# A nanobody against a Sphingomonadales GNAT family acetyltransferase

The surface covered by this nanobody was a short helix, the loops on either side of it, and a neighbouring patch bearing a lysine. It belonged to a GNAT family acetyltransferase from Sphingomonadales. All structures and binding effects described here were computed, not measured.

Target sequence: MNALPAGYELTFERIDAVAAHAYLTRSYWSAGIPLATVERALANSLAVAVWHEDAQVALARVVTDRATFAYLADVYVLEDHRGRGLSKAMVQALHDHADLQGLRRWSLFTLDAQSLYASLGWQPLAHPERAMERHFPDVYR

Starting nanobody: EVQLVESGGGLVQAGGSLRLSCVASGIIDDDLILAWYRQPPGNERDWVATIYQDRIVYADSVKGRFTVSRDNAKNTLYLQMNSLEPEDTATYYCWDQDREIWGQGTLVTVSS

Predicted starting complex, target first:
Amino acid sequence: MNALPAGYELTFERIDAVAAHAYLTRSYWSAGIPLATVERALANSLAVAVWHEDAQVALARVVTDRATFAYLADVYVLEDHRGRGLSKAMVQALHDHADLQGLRRWSLFTLDAQSLYASLGWQPLAHPERAMERHFPDVYR
Amino acid sequence: EVQLVESGGGLVQAGGSLRLSCVASGIIDDDLILAWYRQPPGNERDWVATIYQDRIVYADSVKGRFTVSRDNAKNTLYLQMNSLEPEDTATYYCWDQDREIWGQGTLVTVSS
């Protein structure tokens, strides 16, 4: 994977749940998510963060059994740090992670970031008619 | 600062073809992630296709009808649109993922 710009550090070891909450609670996909929910999600995920000047500025996480499946979620970069390849670096780092090799399926949902994921080998569903969901859009009210 | 300018939109009858161009004011090369998006009137912006190196991926709704190509010498990305349907009516945008820059858009109207 390509090197990050100077001053940015990618790490799996240092994840700031408070910073993640500050972003996720205002995101379109998790508006109103409580801090405790973010903490629980991160505790049960494999997450990667990017740090700049002692602050977490980006995050991605997968929900995974580390054996068969991964669901990629909560990919964000703080507005002032966009356009520097941080999302690409994080997703590639997850793809390359030793515990995530040999999975049968990676899945995600995205409103408008298909260009990023397509460039990294993601495809639209081959059989979207086979996908089903139980959706609770008001869960964080 | 790099700018993207789309052109080639217009009114076309269903079943027809158009070719859109996106000219960049800076360098386009194979290491950039470039894409087409479209925004139907009154709706959200939808992804159309992405090109990165030799990988090209299309949304299901356009696969087999649309073709992306680029000419790095001219700093130009193309979208060839064939077998157009009224549902293809939208403003089409060029997107540079790495620089996070949108073009201003070109309107395509497909009449029945």
């Amino acid at each position: 994977m390509n090197a990050l710009p100077a001053g940015y550090e990618l790490t799996f070891e240092r994840i700031d749940a408070v910073a993640a909450h500050a972003y996720l609670t205002r995101s379109y996909w998790s508006a109103g998510i409580p801090l405790a929910t973010v903490e629980r999600a991160l505790a049960n995920s494999l997450a990667v963060a990017v740090w700049h000047e002692d602050a977490q500025v980006a995050l991605a996480r997968v929900v995974t059994d580390r054996a068969t499946f991964a669901y990629l979620a909560d990919v964000y970069v703080l507005e002032d740090h966009r356009g520097r390849g941080l999302s690409k670096a994080m997703v590639q780092a997850l793809h390359d992670h030793a515990d995530l090799q040999g999975l049968r399926r990676w899945s995600l949902f995205t409103l408008d970031a298909q260009s990023l994921y397509a460039s990294l080998g993601w495809q639209p569903l081959a059989h979207p008619e086979r996908a089903m969901e139980r959706h609770f859009p008001d869960v964080y009210r | 600062e790099v700018q993207l300018v789309e052109s080639g939109g217009g009114l076309v009858q269903a079943g027809g073809s158009l070719r859109l161009s996106c000219v960049a004011s800076g360098i386009i090369d194979d290491d950039l992630i470039l894409a087409w998006y479209r925004q139907p009137p009154g709706n959200e912006r939808d992804w159309v296709a992405t090109i990165y190196q030799d990988r090209i991926v299309y949304a299901d709704s356009v696969k087999g009808r649309f073709t992306v190509s680029r000419d790095n010498a001219k700093n130009t990305l193309y979208l060839q649109m064939n077998s157009l349907e009224p549902e293809d009516t939208a403003t089409y945008y060029c997107w540079d993922q790495d620089r996070e820059i949108w073009g201003q858009g070109t309107l395509v109207t497909v009449s029945s």

Residues are numbered sequentially along each chain, without an antibody numbering scheme. The target helix ran from Gln114 to Leu120. At the start, binder Tyr37, Trp95 and Gln97 hydrogen-bonded to its Ser115, binder Trp47 lay against the helix and Pro124, and CDR2 covered Ala118 and Ser119. Each variant was made from the incumbent, the best design up to that point, and compared with it.

## Around target Lys88 and Ser115

With Ile33Gln in CDR1, the binder was predicted to bind much less readily. Isoleucine had packed against target Lys88 and Ser119, whereas the variant could not be placed reliably. Glutamine is longer and more flexible, and perhaps fitted poorly between those residues.

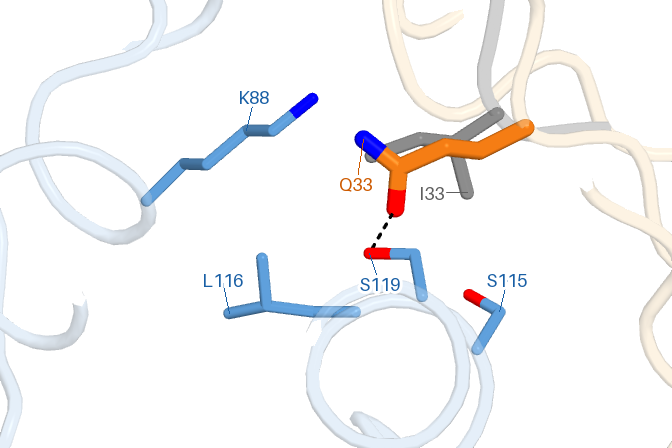
Ile33Gln near target Lys88, Ser115 and Ser119, with the old side chain gray, the new one orange and target residues blue. The close-ups each come from a single predicted structure, whose polar contacts are dashed; only those that persist from model to model count as bonds in the text.

The sequence containing Tyr52Gln and Glu100Asn bound far more loosely in the prediction. In CDR2, Tyr52 had hydrogen-bonded to target Lys88 and rested on Ser119. In CDR3, Glu100 had touched target Arg82 and Gly83, hydrogen-bonding to the latter's backbone. No dependable complex emerged, and the two mutations' effects could not be separated.

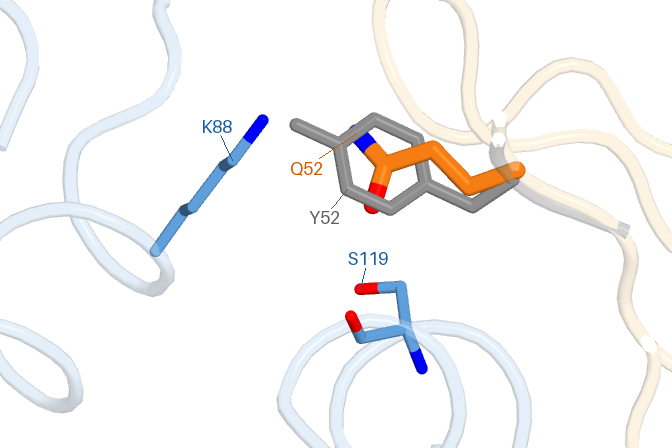
Tyr52Gln, overlaid on the earlier design's pose, beside target Lys88 and Ser119.

The variant with Gln53Arg and Gln97His was expected to bind more strongly and became the incumbent. Position 53 in CDR2 made no steady contact with either side chain. In CDR3, His97 kept glutamine's packing on target Leu116 but lost its hydrogen bond to Ser115. Elsewhere, binder Ile33 gained contact with Ser115, and binder Thr50 and Arg55 with Ser119. Closer seating on the helix may have helped, though neither mutation could be credited alone.

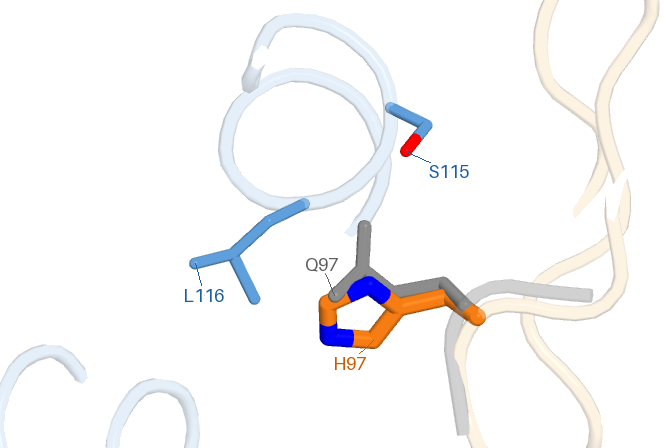
Gln97His beside target Ser115 and Leu116.

## The target helix and its exit loop

Per the model, Thr50Ile with Tyr58His, both in CDR2, probably lowered affinity sharply. Thr50 had sat against target Ser115, Ala118 and Ser119, while Tyr58 only grazed Pro124. The variant's placement was uncertain. Isoleucine may have crowded the helix, but the histidine could also have contributed.

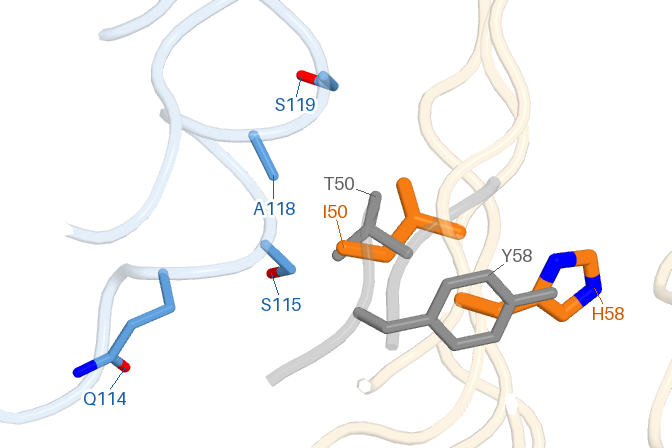
Thr50Ile and Tyr58His, with target Gln114, Ser115, Ala118 and Ser119.

I'd call Ile33Val with Arg55Pro a heavy loser for predicted binding. Ile33 had touched target Lys88, Ser115 and Ser119. Arg55, in CDR2, had hydrogen-bonded to the backbone of target Ser119 and lain against that residue and Gly121. Valine shortens the first side chain, while proline cannot donate a hydrogen bond and constrains the loop. Either might explain why no convincing complex formed.

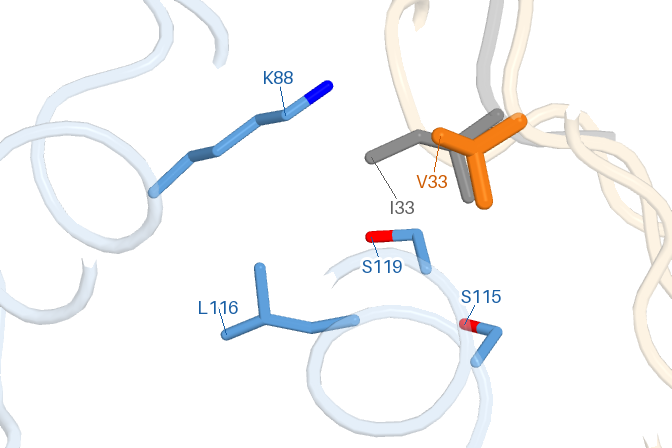
Ile33Val among target Lys88, Ser115, Leu116 and Ser119.

The binder bearing Arg55Thr was predicted to engage the target less tightly than the incumbent. Threonine merely brushed target Ala118 and Ser119, losing the backbone hydrogen bond and the Gly121 contact. Backbone carbonyls at the end of a helix often lack partners, and arginine probably had the reach to supply one.

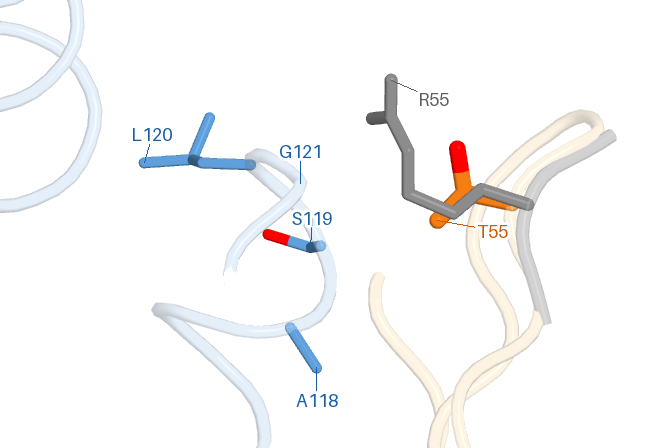
Arg55Thr beside target Ala118, Ser119 and Gly121.

Given Val57Tyr in CDR2, the binder was computed to bind far less readily. Valine had nestled against target Ala118 and Gln123, but the variant found no trustworthy position. A large aromatic ring may have been too much for the space where helix meets loop.

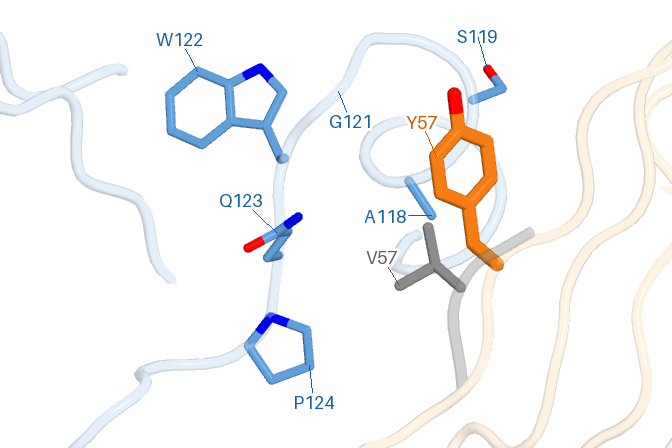
Val57Tyr near target Ala118 and the loop from Gly121 to Pro124.

## The target Lys88 side and the binder's CDR2

The sequence containing Ile33Thr bound more tightly in the model and became the incumbent. Where isoleucine had only packed, threonine hydrogen-bonded to target Lys88 and Ser119 while still lying against Ser115 and Ser119. Binder Trp47 lost contact with target Ala118, and binder Thr50 with Ser119. Threonine keeps isoleucine's branching and adds a hydroxyl, apparently suiting these polar neighbours at a shorter reach than glutamine.

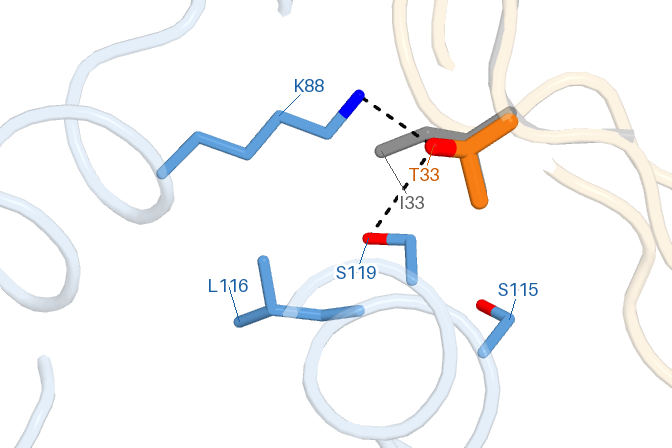
Ile33Thr with target Lys88, Ser115 and Ser119.

The variant with Arg55Lys and Asp98Trp was expected to bind much more weakly. In the incumbent, Asp98 of CDR3 formed a salt bridge with target Lys88, and Arg55 still reached the Ser119 backbone. Tryptophan removed the acid, while lysine kept arginine's charge without its broad hydrogen-bonding tip. The complex was too uncertain to show which mattered more.

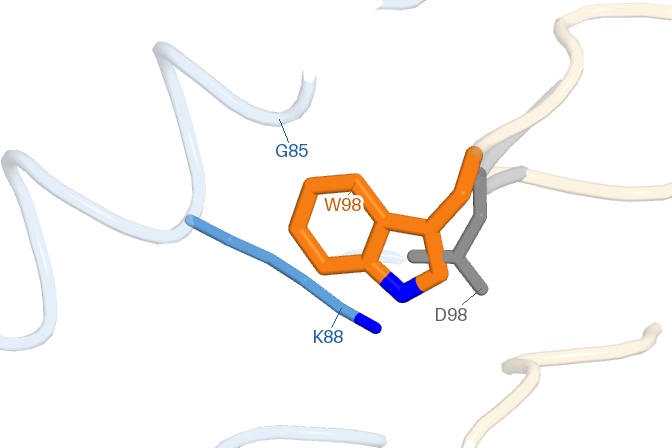
Asp98Trp, overlaid on the earlier design's pose, near target Gly85 and Lys88.

Per the model, Asp54Glu in CDR2 probably left affinity about the same, and it was not kept. Neither side chain held a lasting target contact, so lengthening the acid presumably changed little.

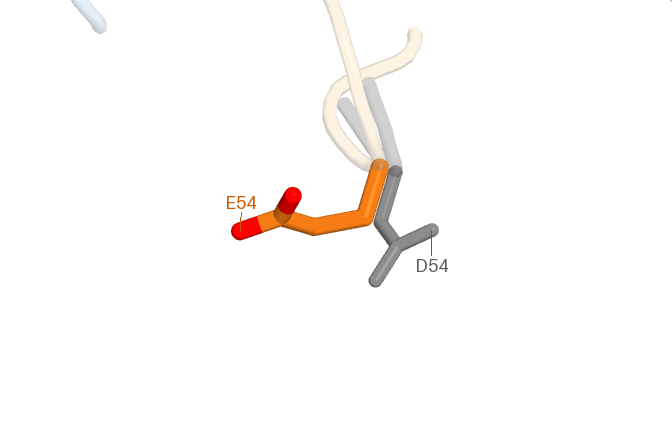
Asp54Glu, with no target residue close enough to be drawn.

I'd call Thr50His with Glu100Leu a large predicted setback for binding. Thr50 had packed on target Ser115 and Ala118, and Glu100 had retained its contacts with target Arg82 and Gly83. No reliable arrangement was found. Histidine, like isoleucine earlier, may have been too bulky against the helix, although leucine's share was unknown.

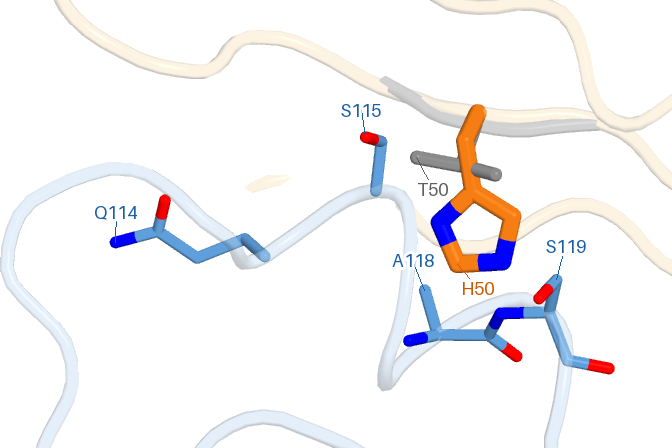
Thr50His, overlaid on the earlier design's pose, beside target Ser115, Ala118 and Ser119.

The binder bearing Tyr52Leu was modelled as engaging the target far less tightly, with no credible docking position. By this stage Tyr52 only packed on target Ser119. That modest contact did not fully explain the loss, though the flat ring may have given support that leucine could not.

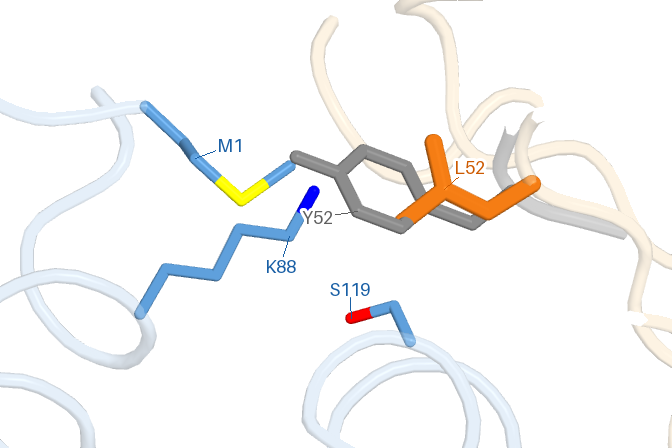
Tyr52Leu with target Met1, Lys88 and Ser119.

With Arg55Val, the binder was predicted to bind much less readily. Arginine's hydrogen bond to the target Ser119 backbone and its packing on Gly121 gave way to a glancing touch on Ala118. As with threonine, a short side chain seemed unable to span the gap.

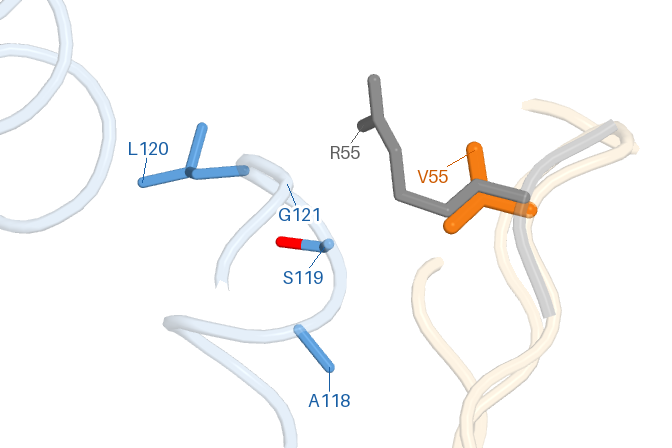
Arg55Val beside target Ala118, Ser119 and Gly121.

The sequence containing Arg55Tyr and Asp98Thr bound far more loosely in the calculation, and its orientation was unresolved. It gave up both the arginine that reached target Ser119 and Gly121 and the acid paired with target Lys88. Neutral hydroxyl groups may have been poor substitutes at either site.

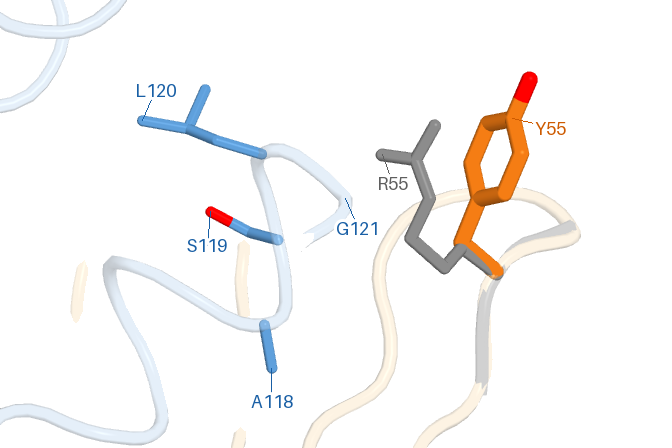
Arg55Tyr, overlaid on the earlier design's pose, near target Ala118, Ser119 and Gly121.

## The helix face and the interface rim

The variant with Thr33Ala and Thr50Ser was expected to bind far more weakly, and it yielded no secure complex. Alanine removed the hydroxyl that had bonded to target Lys88 and Ser119. Serine removed a methyl group from the residue packed on target Ser115 and Ala118. Together they probably left the helix poorly supported.

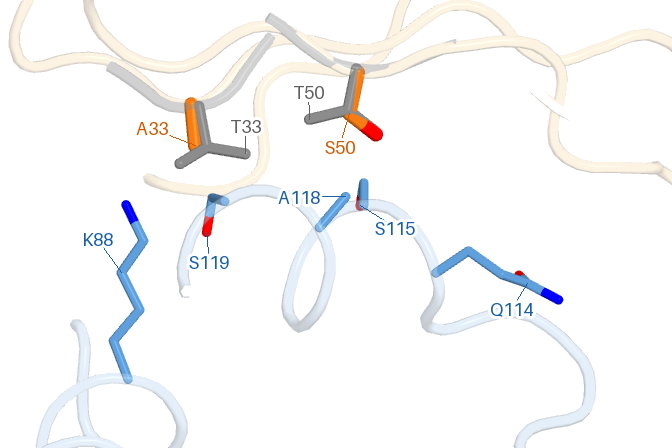
Thr33Ala and Thr50Ser, overlaid on the earlier design's pose, with target Lys88, Ser115, Ala118 and Ser119.

Per the model, Val57Leu with Asp98Ser probably lowered affinity greatly. Leucine enlarged the side chain against target Ala118 and Gln123, and serine removed the charge facing target Lys88. With the binder's placement in doubt, crowding and a lost salt bridge both remained plausible causes.

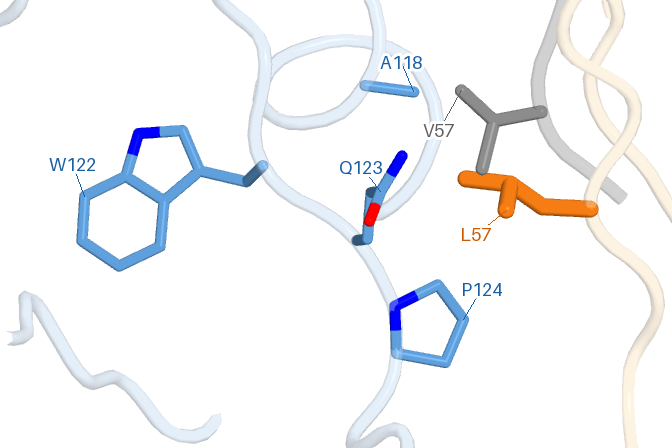
Val57Leu near target Ala118, Gln123 and Pro124.

I'd call Tyr58Gln roughly neutral for predicted binding, and the incumbent stayed. Both side chains only skimmed target Pro124. This tolerance suggested, without proving, that Thr50Ile had been the costlier partner of Tyr58His.

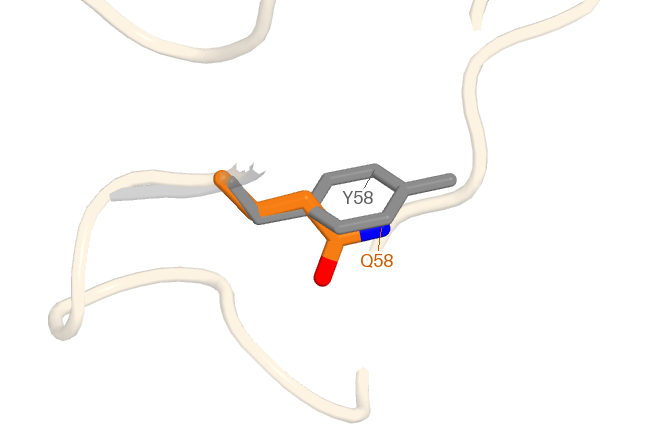
Tyr58Gln, with no target residue near enough to be drawn.

The binder bearing Ile56Leu and Glu100Ala was predicted to engage the target more tightly, and both mutations were kept. Position 56 in CDR2 had no steady target contact before or after. Ala100 only grazed target Gly83, giving up glutamate's backbone hydrogen bond and its packing on Arg82. The contacts did not explain the gain, and neither mutation was tested alone.

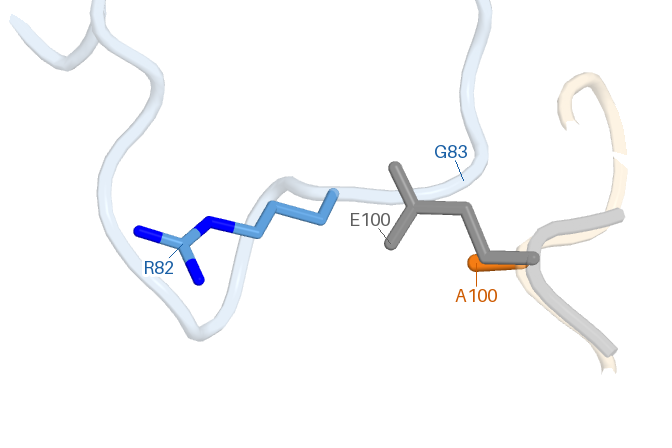
Glu100Ala beside target Arg82 and Gly83.

## The whole interface

This last variant was the best overall, with a confidently modelled interface and far better predicted binding than the start. It carried Ile33Thr, Gln53Arg, Ile56Leu, Gln97His and Glu100Ala.

Final nanobody: EVQLVESGGGLVQAGGSLRLSCVASGIIDDDLTLAWYRQPPGNERDWVATIYRDRLVYADSVKGRFTVSRDNAKNTLYLQMNSLEPEDTATYYCWDHDRAIWGQGTLVTVSS

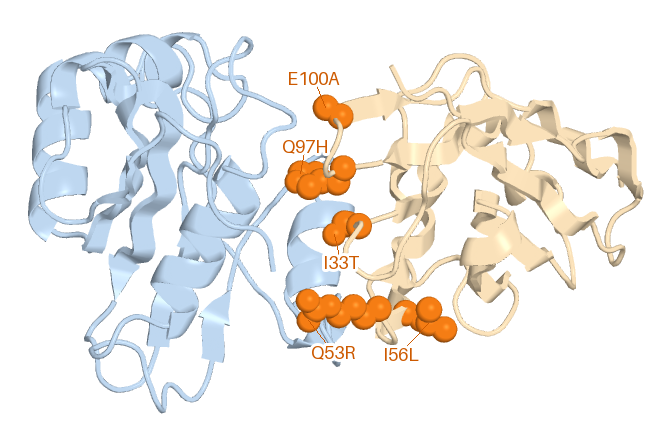
The final complex, with the target pale blue, the binder pale orange and side chains that differ from the start as orange spheres.

The predictions favored a binder fitted closely to the target helix. Binder Tyr37 and Trp95 hydrogen-bonded to target Ser115, Tyr37 also bonded to the backbone of Asp112 and Ser115, and binder Trp47 covered Gln114, Ser115 and Pro124. These three were never mutated, so their importance was inferred from contacts alone.

The clearest preferences were for threonine at binder position 33, linking target Lys88 and Ser119, and for long, hydrogen-bonding arginine at 55. Tyrosine at 52 and compact valine at 57 also outperformed single replacements. Evidence from paired mutations favored threonine at 50, histidine at 97 against target Leu116, and aspartate at 98 opposite target Lys88.

The predictions argued against shortening binder position 55, removing the ring at 52, enlarging 57 and, less certainly, resizing 50 or neutralizing 98. Positions 54 and 58 tolerated some change, and position 100 did not need its hydrogen bond to target Gly83.